Scientist: Which surface of the target does this nanobody cover? The target is an HTH merR-type domain-containing protein from Alphaproteobacteria.

Target sequence: MARSRHVYTLKEVAALIGENLELIEEVTANSDNIIDGEMIHVSDGSEYGTRALTQDGVECLQDLLADIRTWDGGIRAFLVGEQCDPGMIERVMADEKKR

Starting nanobody: DVQLVESGGGLVQPGGSLRLSCAASGRTSSLYDMGWFRQAPGKEREFIGAIELSSGILYYALSEKGRFTISRDNSKNTLYLQMNSLRPEDTAVYYCAADREGFYVGDDWDYWGQGTLVTVSS

The two are predicted to dock like this:
């Protein structure tokens, strides 16, 4: 029994940790938010492939989201500061309300 | 059991390209993945990318930003690493590795080659 780490696509991460996918995509779009080597490009035959995180990358993402939720204005203020589309912000905030 | 032999290393100028090869022999049917790592002087061994052999799915460390491409020739049990736009920082010993138990970005894989030196220098 020596199954080591595997990687999770961002869609899998969203389901695994109960987070909105668009939020995860925004947070991980800046490579400075995730430690080098914890994000993997998966080339699966699609034109652009997809991104994935190692288990350590998932934990880092969870810690960062927890931190953002403690910031003044929380997730909404973060997304506004990133100049996200207002429709996207409201979709993310609808999911936040259900938490 | 499984032997891996790298070749193709050498001296190349910045901006150049190089293709590394890894020939696998022995009990290769037991392998789940194969991959490439590198180790620069004074640094820890670094994951570059891997292929899951049954599916052909490729995994790349994002830090390489598409400069490196992994491919294979199944008829020859050979894995390739195509390296483009080489920089002095790419100078390292490059290792081929293979594992029986699935994809893993850490450096504790089951089988390793002896490495091939790539030097990028003007």
């Amino acid at each position: 029994m020596a199954r080591s780490r595997h990687v999770y696509t961002l869609k899998e991460v969203a389901a695994l940790i109960g987070e909105n996918l668009e939020l995860i995509e925004e947070v991980t779009a800046n490579s400075d938010n995730i430690i080098d080597g914890e994000m993997i490009h998966v080339s699966d035959g699609s034109e652009y492939g997809t991104r994935a995180l190692t288990q350590d990358g998932v934990e880092c993402l969870q810690d960062l989201l927890a931190d953002i939720r403690t910031w003044d204005g929380g997730i909404r203020a973060f997304l506004v500061g990133e100049q996200c589309d207002p429709g996207m912000i409201e979709r993310v905030m609808a999911d936040e309300k259900k938490r | 059991d499984v032997q891996l032999v790298e070749s193709g290393g050498g001296l190349v100028q910045p901006g150049g390209s190089l293709r590394l090869s890894c020939a696998a022999s022995g009990r290769t049917s037991s392998l789940y993945d194969m991959g490439w790592f590198r180790q620069a002087p004074g640094k820890e061994r670094e994951f570059i990318g891997a292929i899951e052999l049954s599916s052909g799915i490729l995994y790349y460390a994002l830090s390489e930003k598409g400069r490196f491409t992994i491919s294979r020739d199944n008829s020859k049990n050979t894995l390739y690493l195509q390296m483009n736009s080489l920089r002095p920082e790419d100078t390292a010993v490059y290792y081929c590795a293979a594992d029986r138990e699935g994809f893993y970005v850490g450096d504790d894989w089951d089988y390793w080659g002896q490495g091939t030196l790539v030097t990028v220098s003007s």

Colleague: It covers the target's strand from Met39 to Ser43, the N-terminal loop through Val7, and Thr54. Numbering runs sequentially along each chain, without an antibody scheme. The structures are computed rather than measured, so every effect on binding is a prediction too.

Scientist: What do L58R and D107G do together?

Colleague: Predicted binding is essentially unchanged. In CDR2, Arg58 keeps leucine's backbone hydrogen bond to target Ser43, a bond that involves neither side chain. CDR3 position 107 has no lasting target contact as aspartate or glycine. The starting design remains the incumbent, the best so far, on which the next candidate is built.

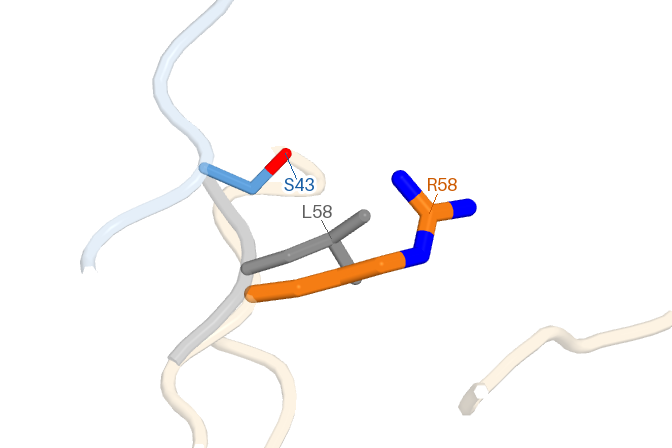
L58R beside target Ser43, with the old side chain gray, the new one orange and target residues blue. The close-ups each come from a single predicted structure, whose polar contacts are dashed; the discussion ignores those that don't recur across predictions.

Scientist: What about S29F with L58I?

Colleague: That candidate is far inferior by the score. Ser29 in CDR1 has no regular target partner, while Leu58 bonds to target Ser43. The mutant cannot be placed reliably, so its contacts are unknown, and this pair alone cannot apportion blame.

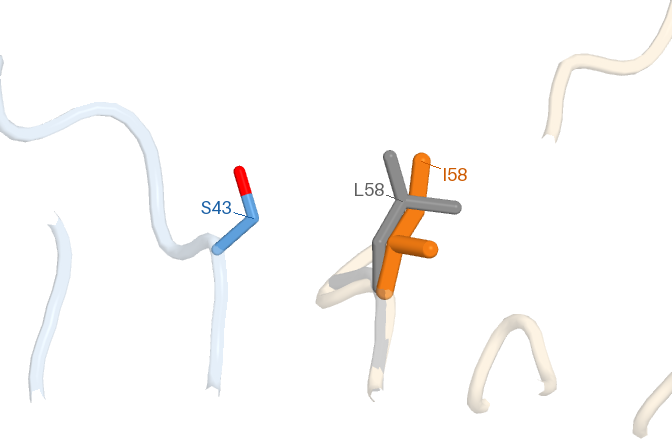
L58I near target Ser43, with the candidate laid onto the incumbent's pose.

Scientist: And Y59M?

Colleague: It is predicted to destabilize the complex. Tyr59 in CDR2 rests against a hydrophobic patch of target Val7, Ile40 and Val42. With methionine, the binding arrangement is uncertain. A flexible chain may cover that patch less well than a broad ring.

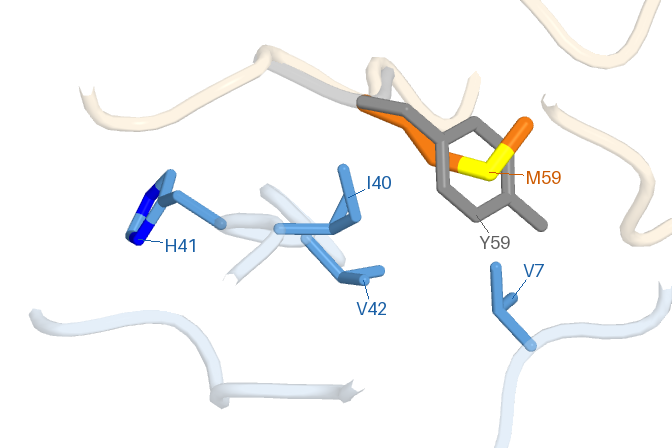
Y59M with target Val7, Ile40, His41 and Val42.

Scientist: How does G102Q fare?

Colleague: It is about level by the score and is not kept. Gly102 in CDR3 only grazes target Arg3, and glutamine finds no lasting partner, so its amide appears to add nothing.

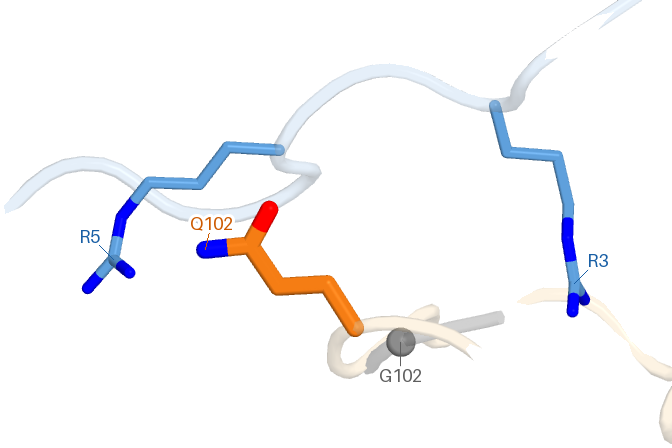
G102Q with target Arg3 and Arg5.

Scientist: What does L58I do alone?

Colleague: Predicted binding is weaker. The model is too uncertain to say whether the backbone bond to target Ser43 survives, and the contacts don't explain why leucine's isomer does worse. The loss is smaller than with S29F included, suggesting that S29F adds harm in that pair.

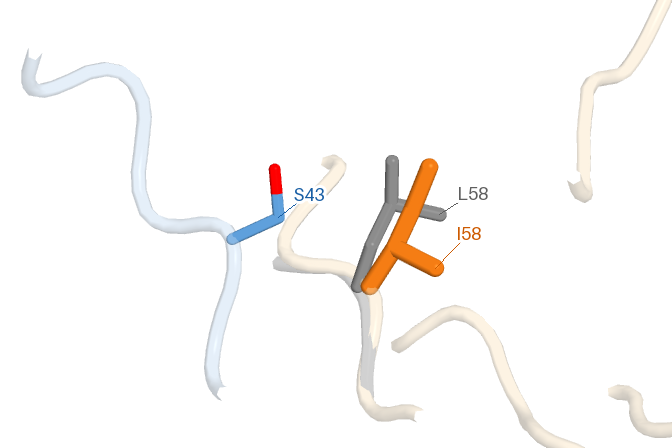
L58I beside target Ser43.

Scientist: And the reverse exchange next door, I57L?

Colleague: This mutation is inferior by the score. Ile57 in CDR2 brushes target Val42 and Ser43, while the leucine candidate has no dependable placement. Size and hydrophobicity hardly change, so shape may matter here.

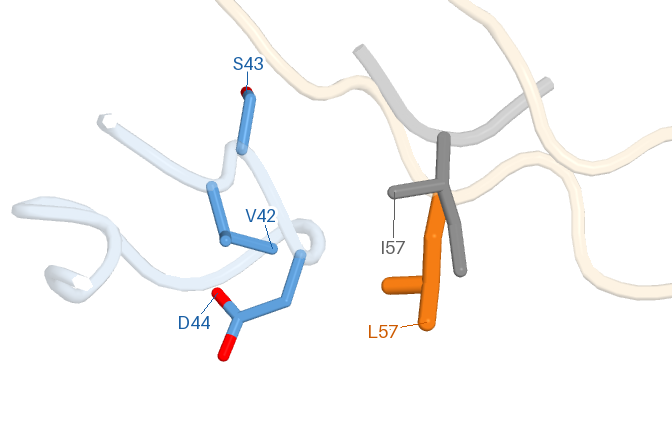
I57L with target Val42, Ser43 and Asp44.

Scientist: What happens with Y59T?

Colleague: Threonine is predicted to destabilize the complex. Its contacts are unresolved, but such a short side chain probably cannot span target Val7, Ile40 and Val42 as tyrosine does, and keeping a hydroxyl doesn't appear to compensate.

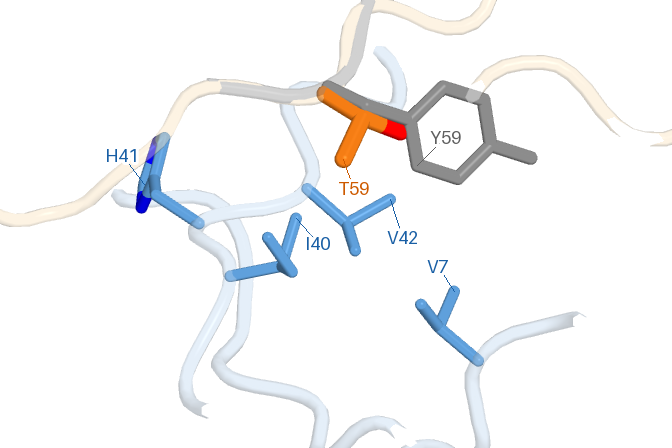
Y59T laid onto the incumbent's pose, with target Val7, Ile40, His41 and Val42.

Scientist: Suppose L58S comes with E101Y?

Colleague: Predicted binding is much weaker. In the incumbent, Leu58 bonds to target Ser43, and Glu101 in CDR3 hydrogen-bonds to the backbone of target Ala2. No trustworthy arrangement emerges for the candidate. Losing the carboxylate could matter, as could a more flexible strand with serine, but the effects aren't separated.

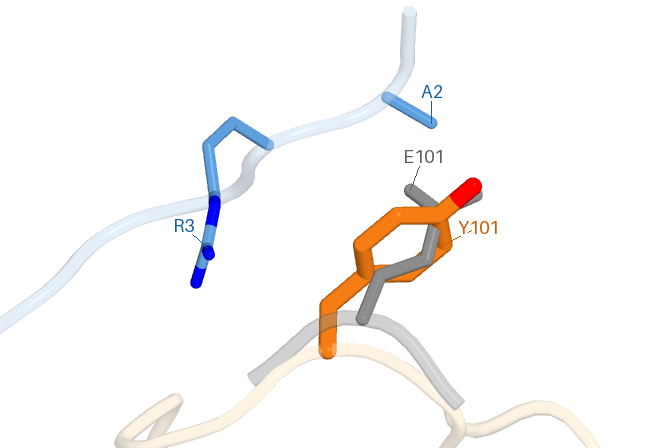
E101Y superimposed on the incumbent's pose, with target Ala2 and Arg3.

Scientist: How about Y59V plus Y104E?

Colleague: By the score, it is inferior. It removes the ring lying against target Val7, Ile40 and Val42, and a CDR3 ring touching target Ser4. What replaces those contacts is unclear, and either loss might contribute.

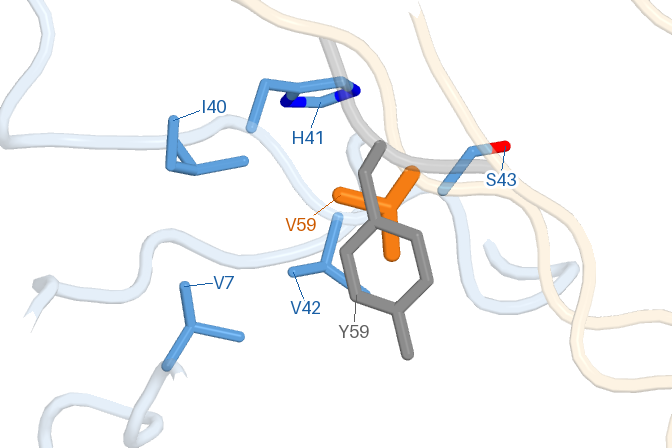
Y59V with target Val7, Ile40, His41, Val42 and Ser43.

Scientist: What does I57S give?

Colleague: It gives weaker predicted binding. Isoleucine's light contact with target Val42 and Ser43 gives way to an uncertain placement. Since both small, polar serine and hydrophobic leucine fall short, isoleucine's particular shape may support this part of CDR2.

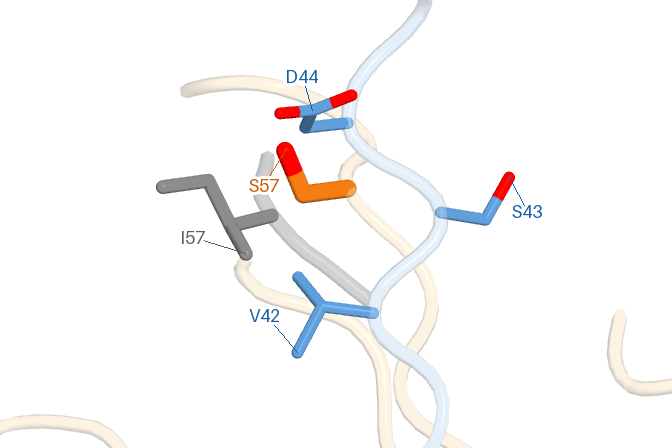
I57S with target Val42, Ser43 and Asp44.

Scientist: And Y59S together with F103L?

Colleague: The pair is predicted to destabilize the complex greatly. Tyr59 and CDR3's Phe103 both lean on target Val7, with Tyr59 also covering Ile40 and Val42. The new contacts can't be assigned, but shrinking both side chains plausibly uncovers that shared patch.

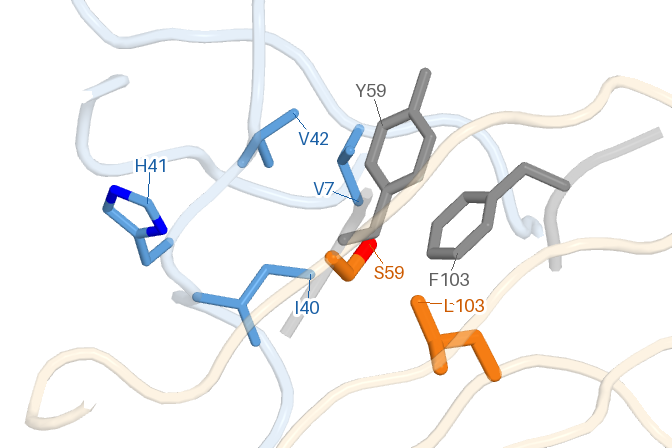
Y59S and F103L with target Val7, Ile40, His41 and Val42.

Scientist: What if L58R is paired with R100E?

Colleague: Predicted binding stays about the same, and the incumbent stands. Arg58 again preserves the backbone bond to target Ser43. CDR3 position 100 has no persistent target contact with either charge, which may be why the reversal is tolerated.

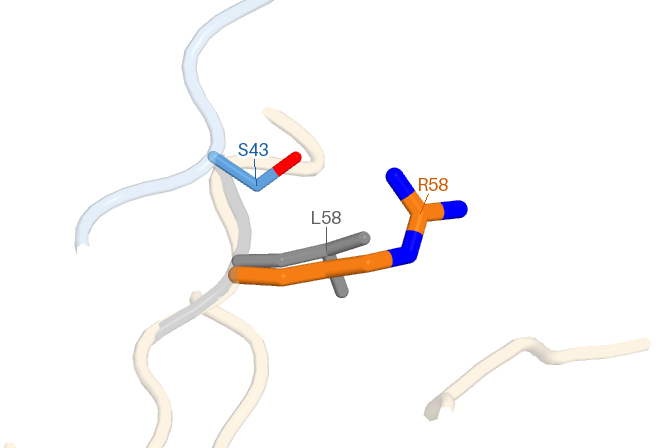
L58R next to target Ser43.

Scientist: How does Y59L compare?

Colleague: Leucine is inferior by the score. The model cannot settle how it would meet target Val7, Ile40 and Val42, tyrosine's partners. Taken with methionine, this suggests that hydrophobicity alone is insufficient, and that tyrosine's reach or flat ring matters.

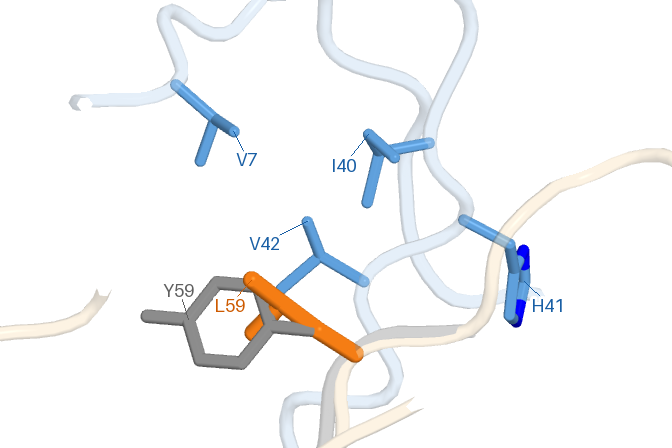
Y59L with target Val7, Ile40, His41 and Val42.

Scientist: What about Y32N with L58T?

Colleague: Predicted binding is much stronger, and this candidate becomes the incumbent. CDR1 position 32 has no sustained target contact before or after, and Thr58 keeps the backbone bond to target Ser43. The differences lie elsewhere: binder Ile57 now meets target Asp44, Glu101 forms a salt bridge with target Arg3, and Phe103 lies against target His6. Meanwhile, binder Tyr60 loses its packing with target His41, and Val105 parts from target Thr54.

Threonine suits extended strands and might adjust how CDR2 sits. Branching near the backbone can't be the whole explanation, though, because isoleucine shares it and does worse than leucine. Neither mutation appears alone, so the credit belongs to the pair.

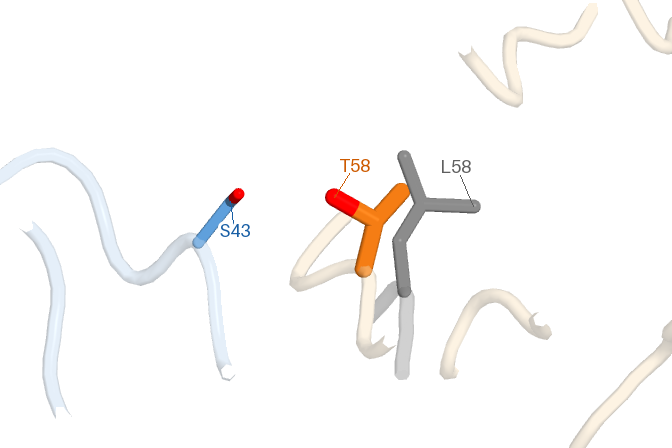
L58T beside target Ser43.

Scientist: On that background, what does E52R do?

Colleague: It is predicted to stabilize the complex and is carried forward with Y32N and L58T. Neither glutamate nor arginine at this CDR2 position holds a target contact, and a contact between binder Tyr104 and target His6 disappears, so the contacts don't explain the gain. An indirect effect of the charge reversal is possible.

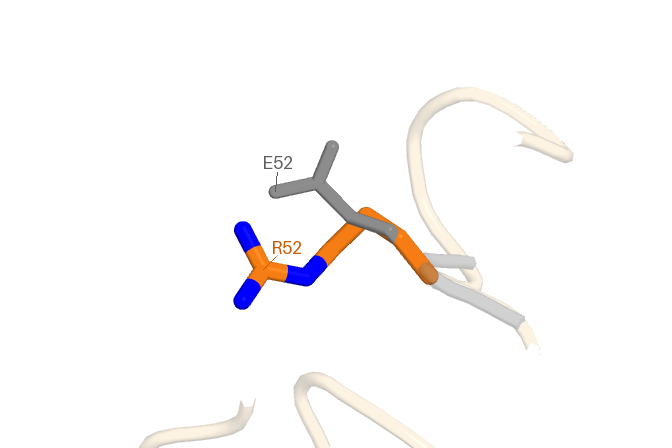
E52R, with no target residue close enough to be drawn.

Scientist: And D99K?

Colleague: That candidate is far inferior by the score and is dropped. In the incumbent, Asp99 in CDR3 forms a salt bridge with target Arg3. The lysine candidate can't be positioned with any assurance, but a positive charge would remove that attraction and probably repel the arginine.

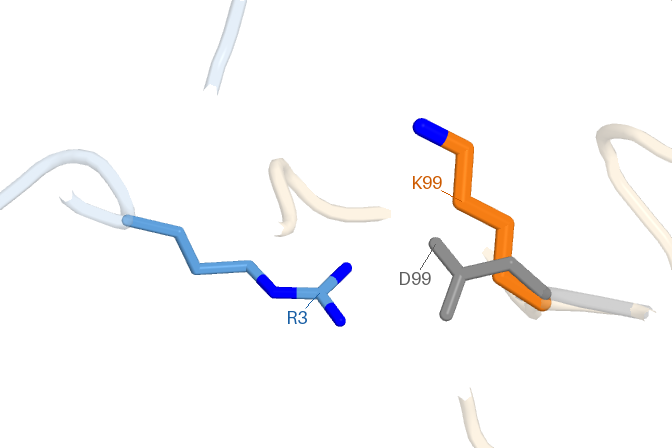
D99K laid onto the incumbent's pose, with target Arg3.

Scientist: Which design comes out best overall?

Colleague: The one carrying Y32N, E52R and L58T. It is far superior to the start by the score, although confidence in its modelled interface is only moderate.

Final sequence: DVQLVESGGGLVQPGGSLRLSCAASGRTSSLNDMGWFRQAPGKEREFIGAIRLSSGITYYALSEKGRFTISRDNSKNTLYLQMNSLRPEDTAVYYCAADREGFYVGDDWDYWGQGTLVTVSS

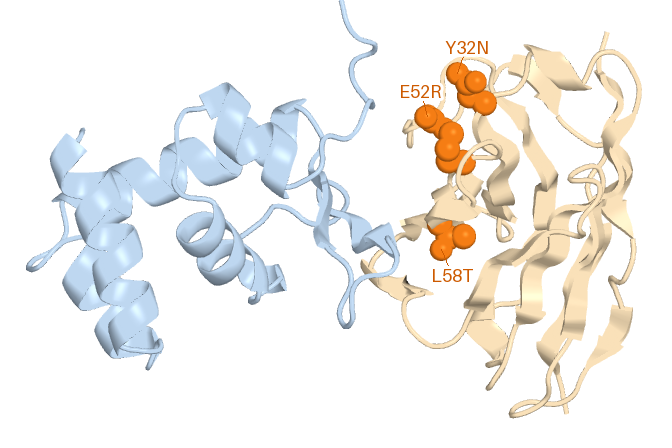
The whole final complex, with the target pale blue, the binder pale orange and side chains that differ from the start as orange spheres.

Scientist: So what does this target want from a binder?

Colleague: The predictions favor backbone pairing along its strand, with binder Thr58 bonding to target Ser43 and Tyr60 to target His41. Side chains cover the strand too: Tyr59 lies over target Ile40 and Val42, framework Leu62 against target Met39, Ile40 and His41, and Lys65 against that same histidine. Just beyond, binder Ile57 meets target Asp44.

At the target's N-terminal loop, they favor an acidic and aromatic CDR3. Asp99 and Glu101 form salt bridges with target Arg3, Phe103 rests against target His6, and Tyr104 against target Arg3 and Arg5. Binder Phe103 and Val105 make backbone bonds to target Val7 and Arg5, respectively, and Val105 links loop and strand by touching target Arg5, Val7 and Ile40.

The predictions also favor Thr58 together with Asn32, and arginine at 52, for reasons that remain uncertain. They argue against smaller, nonaromatic side chains at 59, leucine or serine at 57, isoleucine at 58, and a positive charge at 99 facing target Arg3.